The target is an ArnR1-like winged helix-turn-helix domain-containing protein from Methanobrevibacter.

Target sequence: MDEKEMYEILGYIKISPYRTETLKAINNELKMPSEIAKEINISTSQVSAALSDLKKKNLVICVNEEVRKGRLYKCTDLGKEILKKI

Starting antibody Fv, numbered sequentially along each chain: VH: EVQLQQSGTVLARPGASVKMSCEASGYTFTEYWMHWLKKRPGQGLEWIGTIYPGFGKTSYNQRFKGKAKLTAVTSTSTAYMELSSLTNEDSAVYYCTRDTDLAYSPEPDVYWGQGTTLTVSS VL: DIQMTQTTSSLSASLGDRVTISCRASQDIDSYLTWYQQKPDGTVKLLIYYASKLKSGVPSRFSGSGSGTDYSLTISNLEQEDVANYFCQQDLLLPFTFGGGTKLEIK

The predicted pose of the binder on its target:
């Protein structure tokens, strides 16, 4: 990934506290939206929206897409790189 | 056909530990959350916690942290719950249930084990 | 935690009757409410999900209604097979919580 692309992703994350705090809350773990919501004190729907945004940028993945409730998310390698810079 | 077969009735003394099982068949054990419930007479069901066997990920009701421990053995498709430091308050019927609220399914379903009765007496 | 309350613990009615079982949540649960039937032999069936949606295969004499904090299960034209414990569950937030149940008997 080049430096320009990295800056664009950082800007995309930092403009949104929801995206930033959601990514930080996952860290190196495997978490559900409801766990993240409790940790950062926002609604599960707000977390789910942030997760969707992060997933579009390949910063997180869902490891069990087939379930409706209890979806588990973790950071990709790129997401971990972003975590170091925020 | 989805089946959850639970282990048999347990009689225990206060202070002991017990480990009960829930053997799953008829589906891919590692791809669904499995929940554990407690039922005491005259009280509503209590949600103890859940496990996603494919990753060993657990989530507990705060009231049962330190009391219950959920594990799974994927090679035998069996979930386990261990209850420690037993008291009379732990005397109940315990159920395992498979979560069925799936994104590709139009409606939820219910798969419950038959229940395991635990009696704690001095 | 969201408290679920069923104030009626037992109910006696005649064959053919219509009964209504109430369930109240301590806060708005946005219709994330499921009704279960537990037969005397211990088997459990899902009757109603999302407050009012009838599970396929469940007789149409069962219906659910309500919103916000107040929900109801209605059983019309009671049959002997309806002798069971009926309980509600909210599935909006963890921990999932359940009503205390209402035992239905036929006199």

Nothing here is measured in the laboratory; all structures and binding effects are computational predictions.

## Design 1: VH Leu102Thr

In the starting antibody, our first reference, VH Leu102 in CDR-H3 rests against target Val67, and its backbone hydrogen-bonds to target Arg68. Would you predict a gain, a loss or no change from Leu102Thr?

Result: No change in predicted binding. Threonine keeps the backbone bond and leans on target Glu66 instead, while VH Ala103 loses its contact with Arg68. The changes may simply balance, and the reference stands.

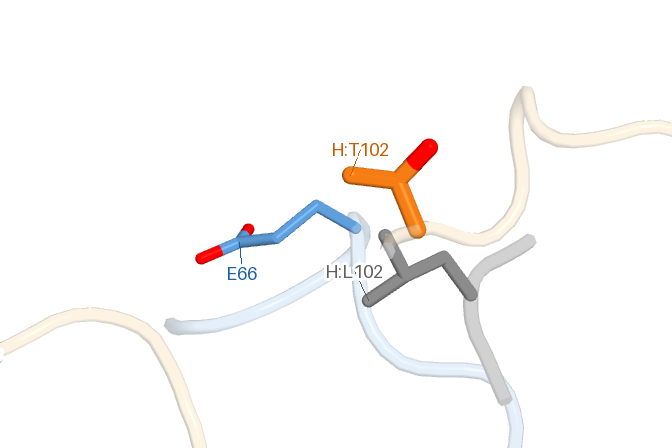
VH Leu102Thr beside target Glu66, with the old binder laid onto the new pose; old side chains are gray, new ones orange and target residues blue. These views use one predicted model apiece and draw its polar contacts as dashes; the description keeps to bonds found in a majority of the models.

## Design 2: VH Leu102Thr + Ala103Val

Next to Leu102, VH Ala103 touches target Arg68 and shares a backbone hydrogen bond with target Glu66. Is Leu102Thr + Ala103Val likely to gain or lose affinity?

Result: Likely to gain affinity, by prediction. Both positions keep their backbone bonds, and Val103 packs against Glu66. Since Leu102Thr alone is neutral, valine probably makes the difference, perhaps because its branched side chain favors an extended backbone suited to this pairing. This design becomes the reference.

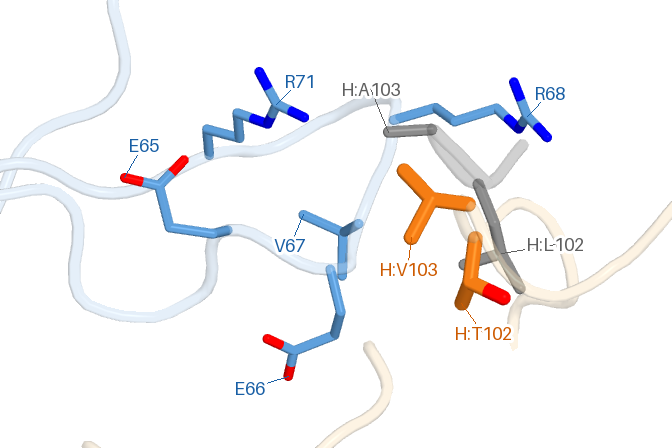
VH Leu102Thr + Ala103Val alongside target Glu66, Val67 and Arg68.

## Design 3: VL Asp91Trp

VL Asp91 in CDR-L3 holds target Lys69 through a salt bridge and a backbone hydrogen bond. Would Asp91Trp help or hurt the modelled interaction?

Result: Hurt. The antibody cannot be placed reliably, so its new contacts are unknown. Tryptophan removes a complementary charge and adds a bulky ring, and either could be responsible. The reference keeps Asp91.

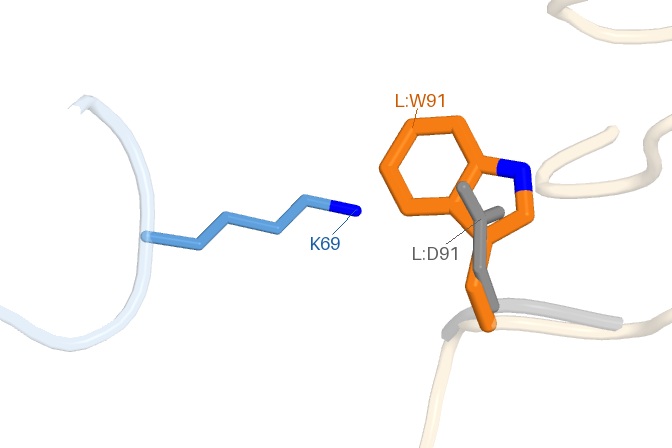
VL Asp91Trp near target Lys69, laid onto the reference pose.

## Design 4: VH Lys57Gln + Tyr104Asn

VH Lys57 in CDR-H2 forms a salt bridge with target Glu35, hydrogen-bonds to the target backbone at Leu30 and lies against target Leu72. VH Tyr104 in CDR-H3 rests on target Glu66. Up, down or flat: where does Lys57Gln + Tyr104Asn send predicted binding?

Result: Down, by a wide margin, and no trustworthy pose emerges. Neutral glutamine cannot replace the salt bridge, a plausible cause, though this design cannot separate the two substitutions. Neither is kept.

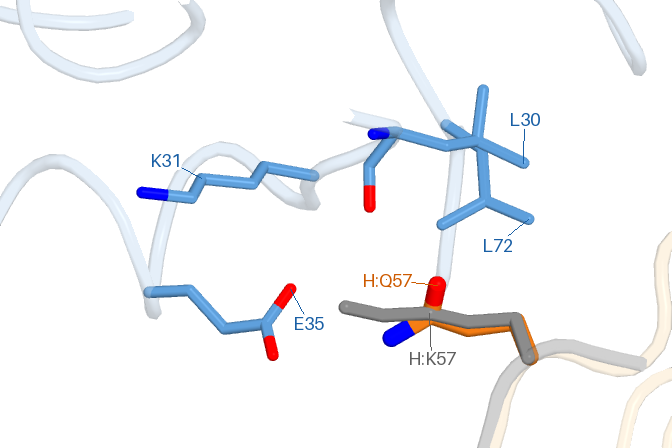
VH Lys57Gln laid onto the reference pose, with target Leu30, Lys31, Glu35 and Leu72.

## Design 5: VH Glu31Arg

VH Glu31 in CDR-H1 sits close to target Glu66, which is also negative. Do you expect a gain, a loss or no change from Glu31Arg?

Result: A predicted gain. Arg31 forms a salt bridge with Glu66. VH Thr102 also settles against that glutamate, while VH Tyr52 loses a hydrogen bond to it. Turning repulsion into attraction probably explains the improvement, and Arg31 joins the reference.

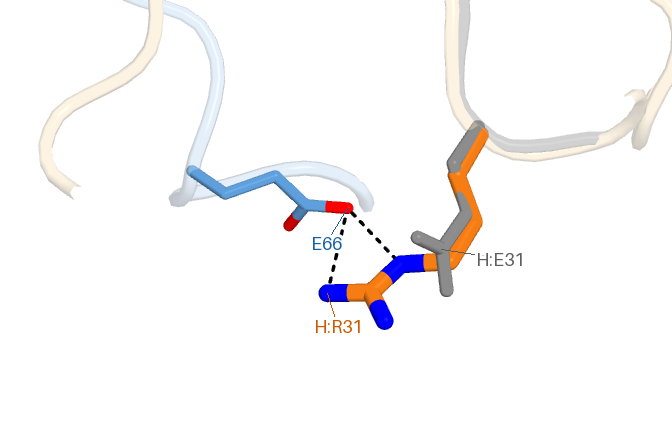
VH Glu31Arg beside target Glu66.

## Design 6: VH Tyr52Leu + Lys57Gly

In CDR-H2, VH Tyr52 lies against target Asn64 and Leu72, while VH Lys57 engages target Leu30, Glu35 and Leu72. Is Tyr52Leu + Lys57Gly likely to gain or lose affinity?

Result: Predicted to lose a great deal. There is no dependable pose to inspect. Losing the aromatic ring and the entire lysine side chain presumably costs both packing and charge pairing, in unknown proportions. The reference stays.

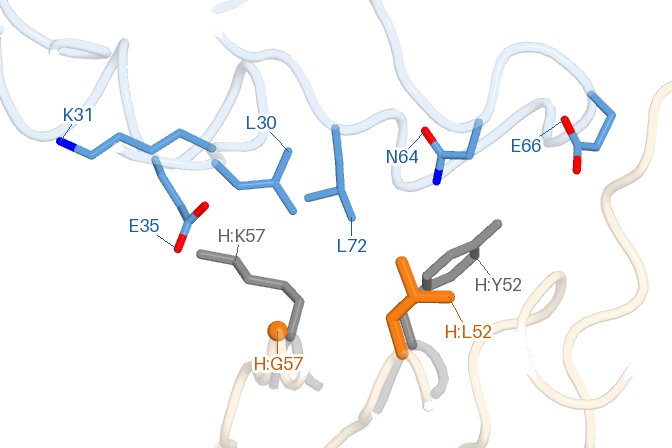
VH Tyr52Leu + Lys57Gly laid onto the reference pose near target Leu30, Glu35, Asn64 and Leu72.

## Design 7: VH Arg31Asp + Thr102Ile

VH Arg31 pairs with target Glu66. VH Thr102 touches the same residue and bonds through its backbone to target Arg68. Would Arg31Asp + Thr102Ile help or hurt predicted binding?

Result: Hurt. Asp31 puts a negative charge back beside Glu66. Ile102 contacts target Glu66 and Val67, but both it and VH Ser105 lack the earlier backbone bonds to Arg68. Repulsion fits the lesson of Design 5, although the lost bonds may also matter. Both substitutions are dropped.

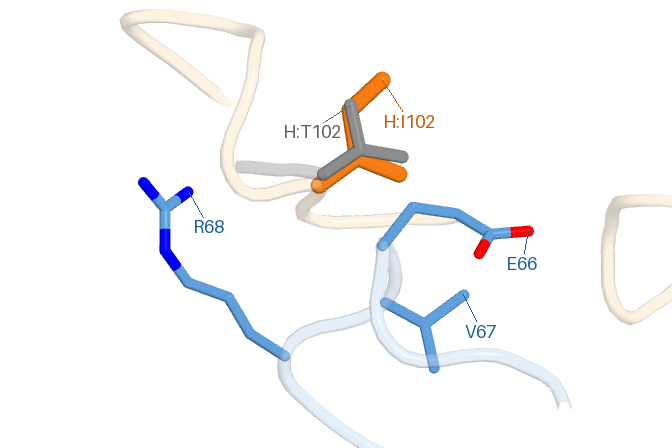
VH Thr102Ile with target Glu66, Val67 and Arg68.

## Design 8: VH Phe55Tyr + VL Tyr32Glu

VH Phe55 in CDR-H2 covers target Leu30 and Val63, while VL Tyr32 in CDR-L1 only grazes target Lys69. Does computed binding go up, go down or stay flat with Phe55Tyr + Tyr32Glu?

Result: Up. Tyr55 preserves the hydrophobic contacts, and Glu32 makes a salt bridge with Lys69. The new charge pair is the more evident explanation, but neither substitution is tested alone. Both enter the reference.

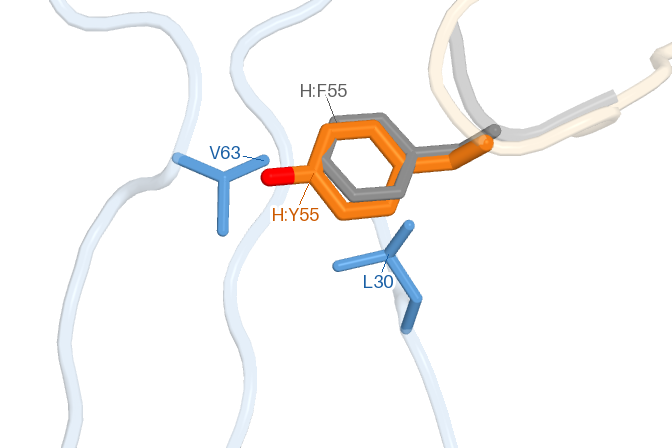
VH Phe55Tyr against target Leu30 and Val63.

## Design 9: VH Arg31Lys

VH Arg31 has a salt bridge to target Glu66. Gain, loss or no change from Arg31Lys?

Result: No change is predicted. Lysine only brushes target Glu66 and Val67, without the bridge. Avoiding a negative charge here, or keeping a positive one nearby, may therefore count for more than the exact pairing. The reference retains arginine.

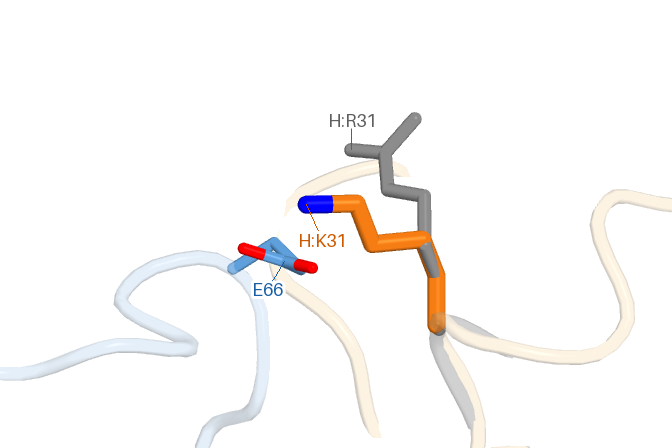
VH Arg31Lys near target Glu66.

## Design 10: VH Thr102Asp

VH Thr102 sits against target Glu66, with its backbone bonded to target Arg68. Is Thr102Asp likely to gain or lose affinity?

Result: Likely neither; predicted affinity holds. Aspartate gives up the packing but keeps the hydrogen bond, suggesting that the backbone does the more useful work here. Thr102 stays in the reference.

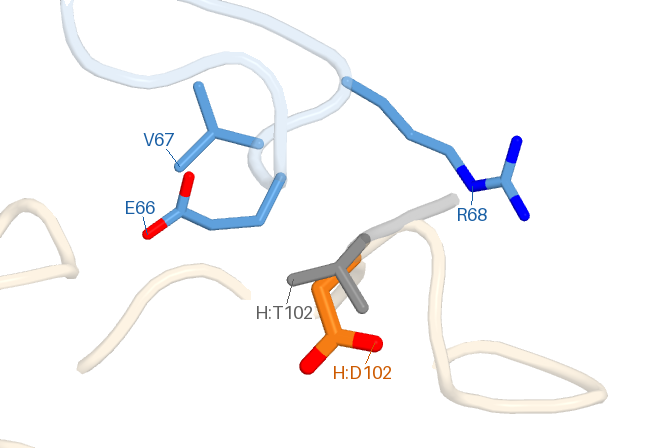
VH Thr102Asp beside target Glu66, Val67 and Arg68.

## Design 11: VH Tyr52Lys + Lys57Gln

VH Tyr52 and Lys57 both touch target Leu72, with the tyrosine also reaching target Asn64 and the lysine target Leu30 and Glu35. Would Tyr52Lys + Lys57Gln help or hurt the modelled interaction?

Result: Hurt, severely. The binding pose is uncertain, and a lysine at 52 apparently cannot make up for what is removed. The reference is unchanged.

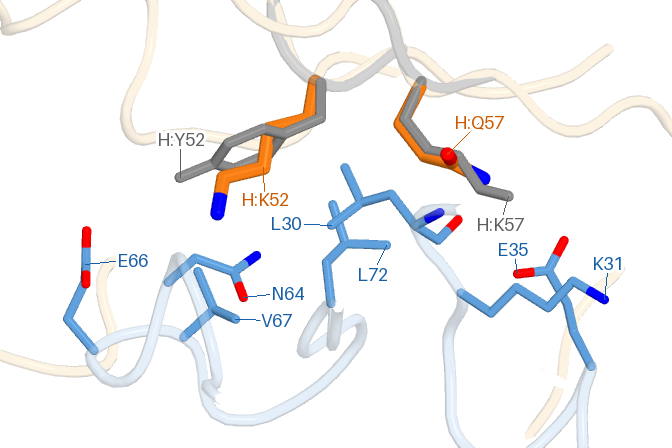
VH Tyr52Lys + Lys57Gln laid onto the reference pose near target Leu30, Glu35, Asn64 and Leu72.

## Design 12: VH Tyr104Phe + VL Asp91Ser

VH Tyr104 leans on target Glu66, and VL Asp91 makes its salt bridge and backbone bond with target Lys69. Up, down or flat: how does Tyr104Phe + Asp91Ser affect predicted binding?

Result: Flat. Phe104 keeps the packing without a hydroxyl, and Ser91 keeps the backbone bond. The lost salt bridge may be affordable because the reference now offers Lys69 another partner, VL Glu32. Neither substitution is carried forward.

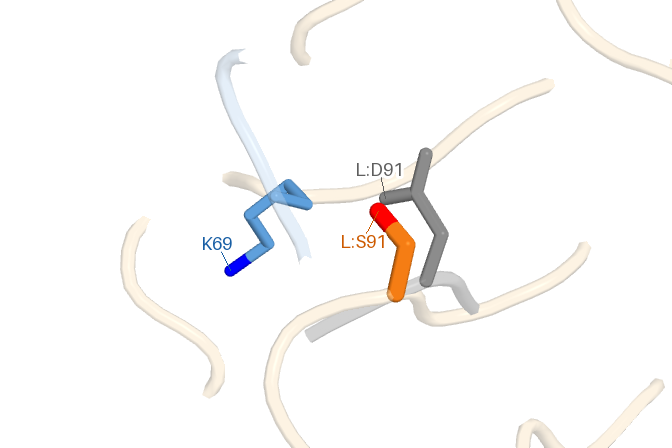
VL Asp91Ser beside target Lys69.

## Design 13: VH Thr102Phe + Val103Pro

VH Thr102 and Val103 both touch target Glu66, and their backbones bond to target Arg68 and Glu66, respectively. Gain, loss or no change from Thr102Phe + Val103Pro?

Result: A predicted loss. Phe102 just skims Arg68, Pro103 rests on it, and both backbone bonds disappear. VH Asp101 also loses its backbone bond, packing and salt bridge with Arg68.

New salt bridges from VL Glu32 and Asp91 to Arg68, and a bond from the VL Leu92 backbone to target Lys69, seem not to compensate. Proline has no amide hydrogen to donate and may disrupt the backbone pairing, though phenylalanine's bulk could contribute. The reference stands.

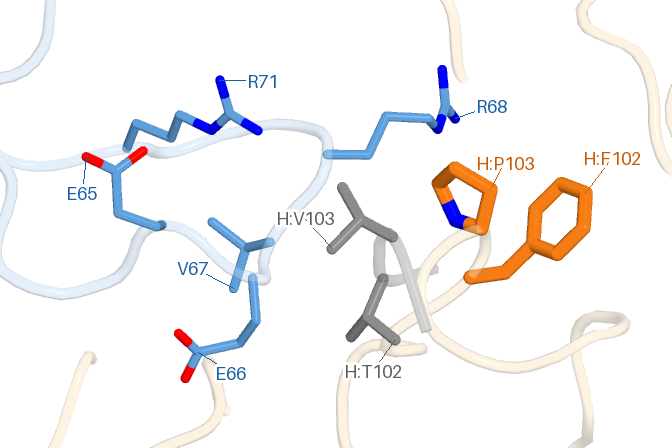
VH Thr102Phe + Val103Pro alongside target Glu66, Val67 and Arg68.

## Design 14: VH Tyr104Ile

VH Tyr104 lies against target Glu66. Is Tyr104Ile likely to gain or lose affinity?

Result: Likely neither; affinity is expected to hold. Isoleucine hardly reaches Glu66, so the ring's contact appears dispensable. The reference keeps tyrosine.

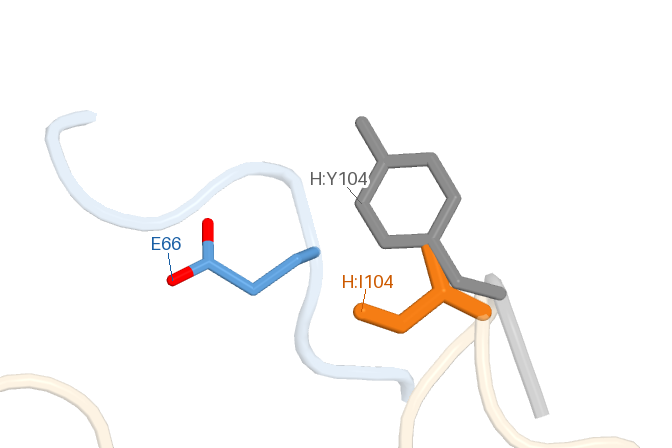
VH Tyr104Ile near target Glu66.

## Design 15: VH Tyr104Asn + VL Asp91Gln

VH Tyr104 contacts target Glu66, while VL Asp91 holds target Lys69 by both charge and backbone. Would Tyr104Asn + Asp91Gln help or hurt predicted binding?

Result: Neither, really, so the reference remains. Asn104 makes only slight contact with Glu66, and Gln91 preserves the backbone bond without the salt bridge. Tolerance of Asn104 here points to VH Lys57Gln as the likely cause of the large loss in Design 4.

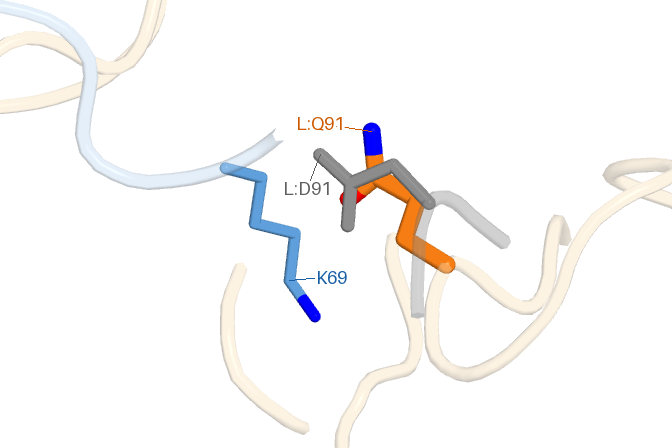
VL Asp91Gln beside target Lys69.

## What the predictions favor

The best overall is Design 8, carrying VH Glu31Arg + Phe55Tyr + Leu102Thr + Ala103Val and VL Tyr32Glu. It is predicted to bind far better than the start, with moderate confidence in its modelled interface.

Final sequence: VH: EVQLQQSGTVLARPGASVKMSCEASGYTFTRYWMHWLKKRPGQGLEWIGTIYPGYGKTSYNQRFKGKAKLTAVTSTSTAYMELSSLTNEDSAVYYCTRDTDTVYSPEPDVYWGQGTTLTVSS VL: DIQMTQTTSSLSASLGDRVTISCRASQDIDSELTWYQQKPDGTVKLLIYYASKLKSGVPSRFSGSGSGTDYSLTISNLEQEDVANYFCQQDLLLPFTFGGGTKLEIK

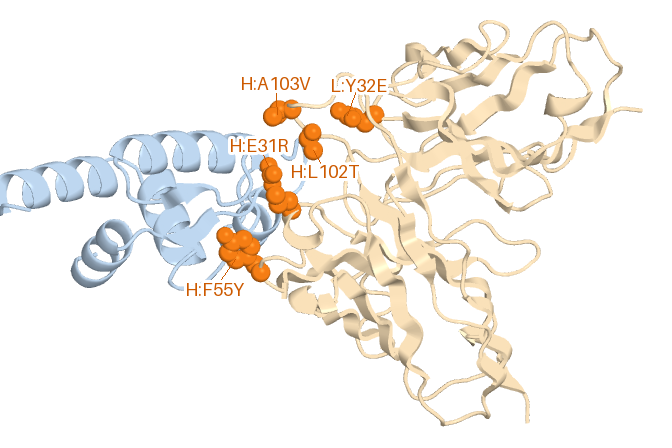
The final complex, with the target pale blue, the binder pale orange and side chains that differ from the start as orange spheres.

The predictions favor complementary charges along the target loop from Glu66 to Lys69: arginine or lysine at VH 31 near Glu66, aspartate at VH 101 for Arg68, and glutamate at VL 32 for Lys69. With that glutamate present, VL 91 can be aspartate, serine or glutamine.

They also favor preserving the CDR-H3 backbone bonds to this loop, with valine at VH 103 and threonine or aspartate at VH 102. VH 104 accepts aromatic, aliphatic or polar side chains.

Elsewhere, the favored design keeps VH Lys57 paired with target Glu35, and aromatic rings at VH 52 and 55 over target Leu30, Val63, Asn64 and Leu72. VH Trp33 contacts target Met32, Gly70 and Leu72 but is never varied.

Above all, the predictions argue against replacing VH Lys57: every design that does so fares far worse, though each has a second substitution. They also discourage an acidic residue at VH 31, tryptophan at VL 91, and the phenylalanine and proline pair at VH 102 and 103.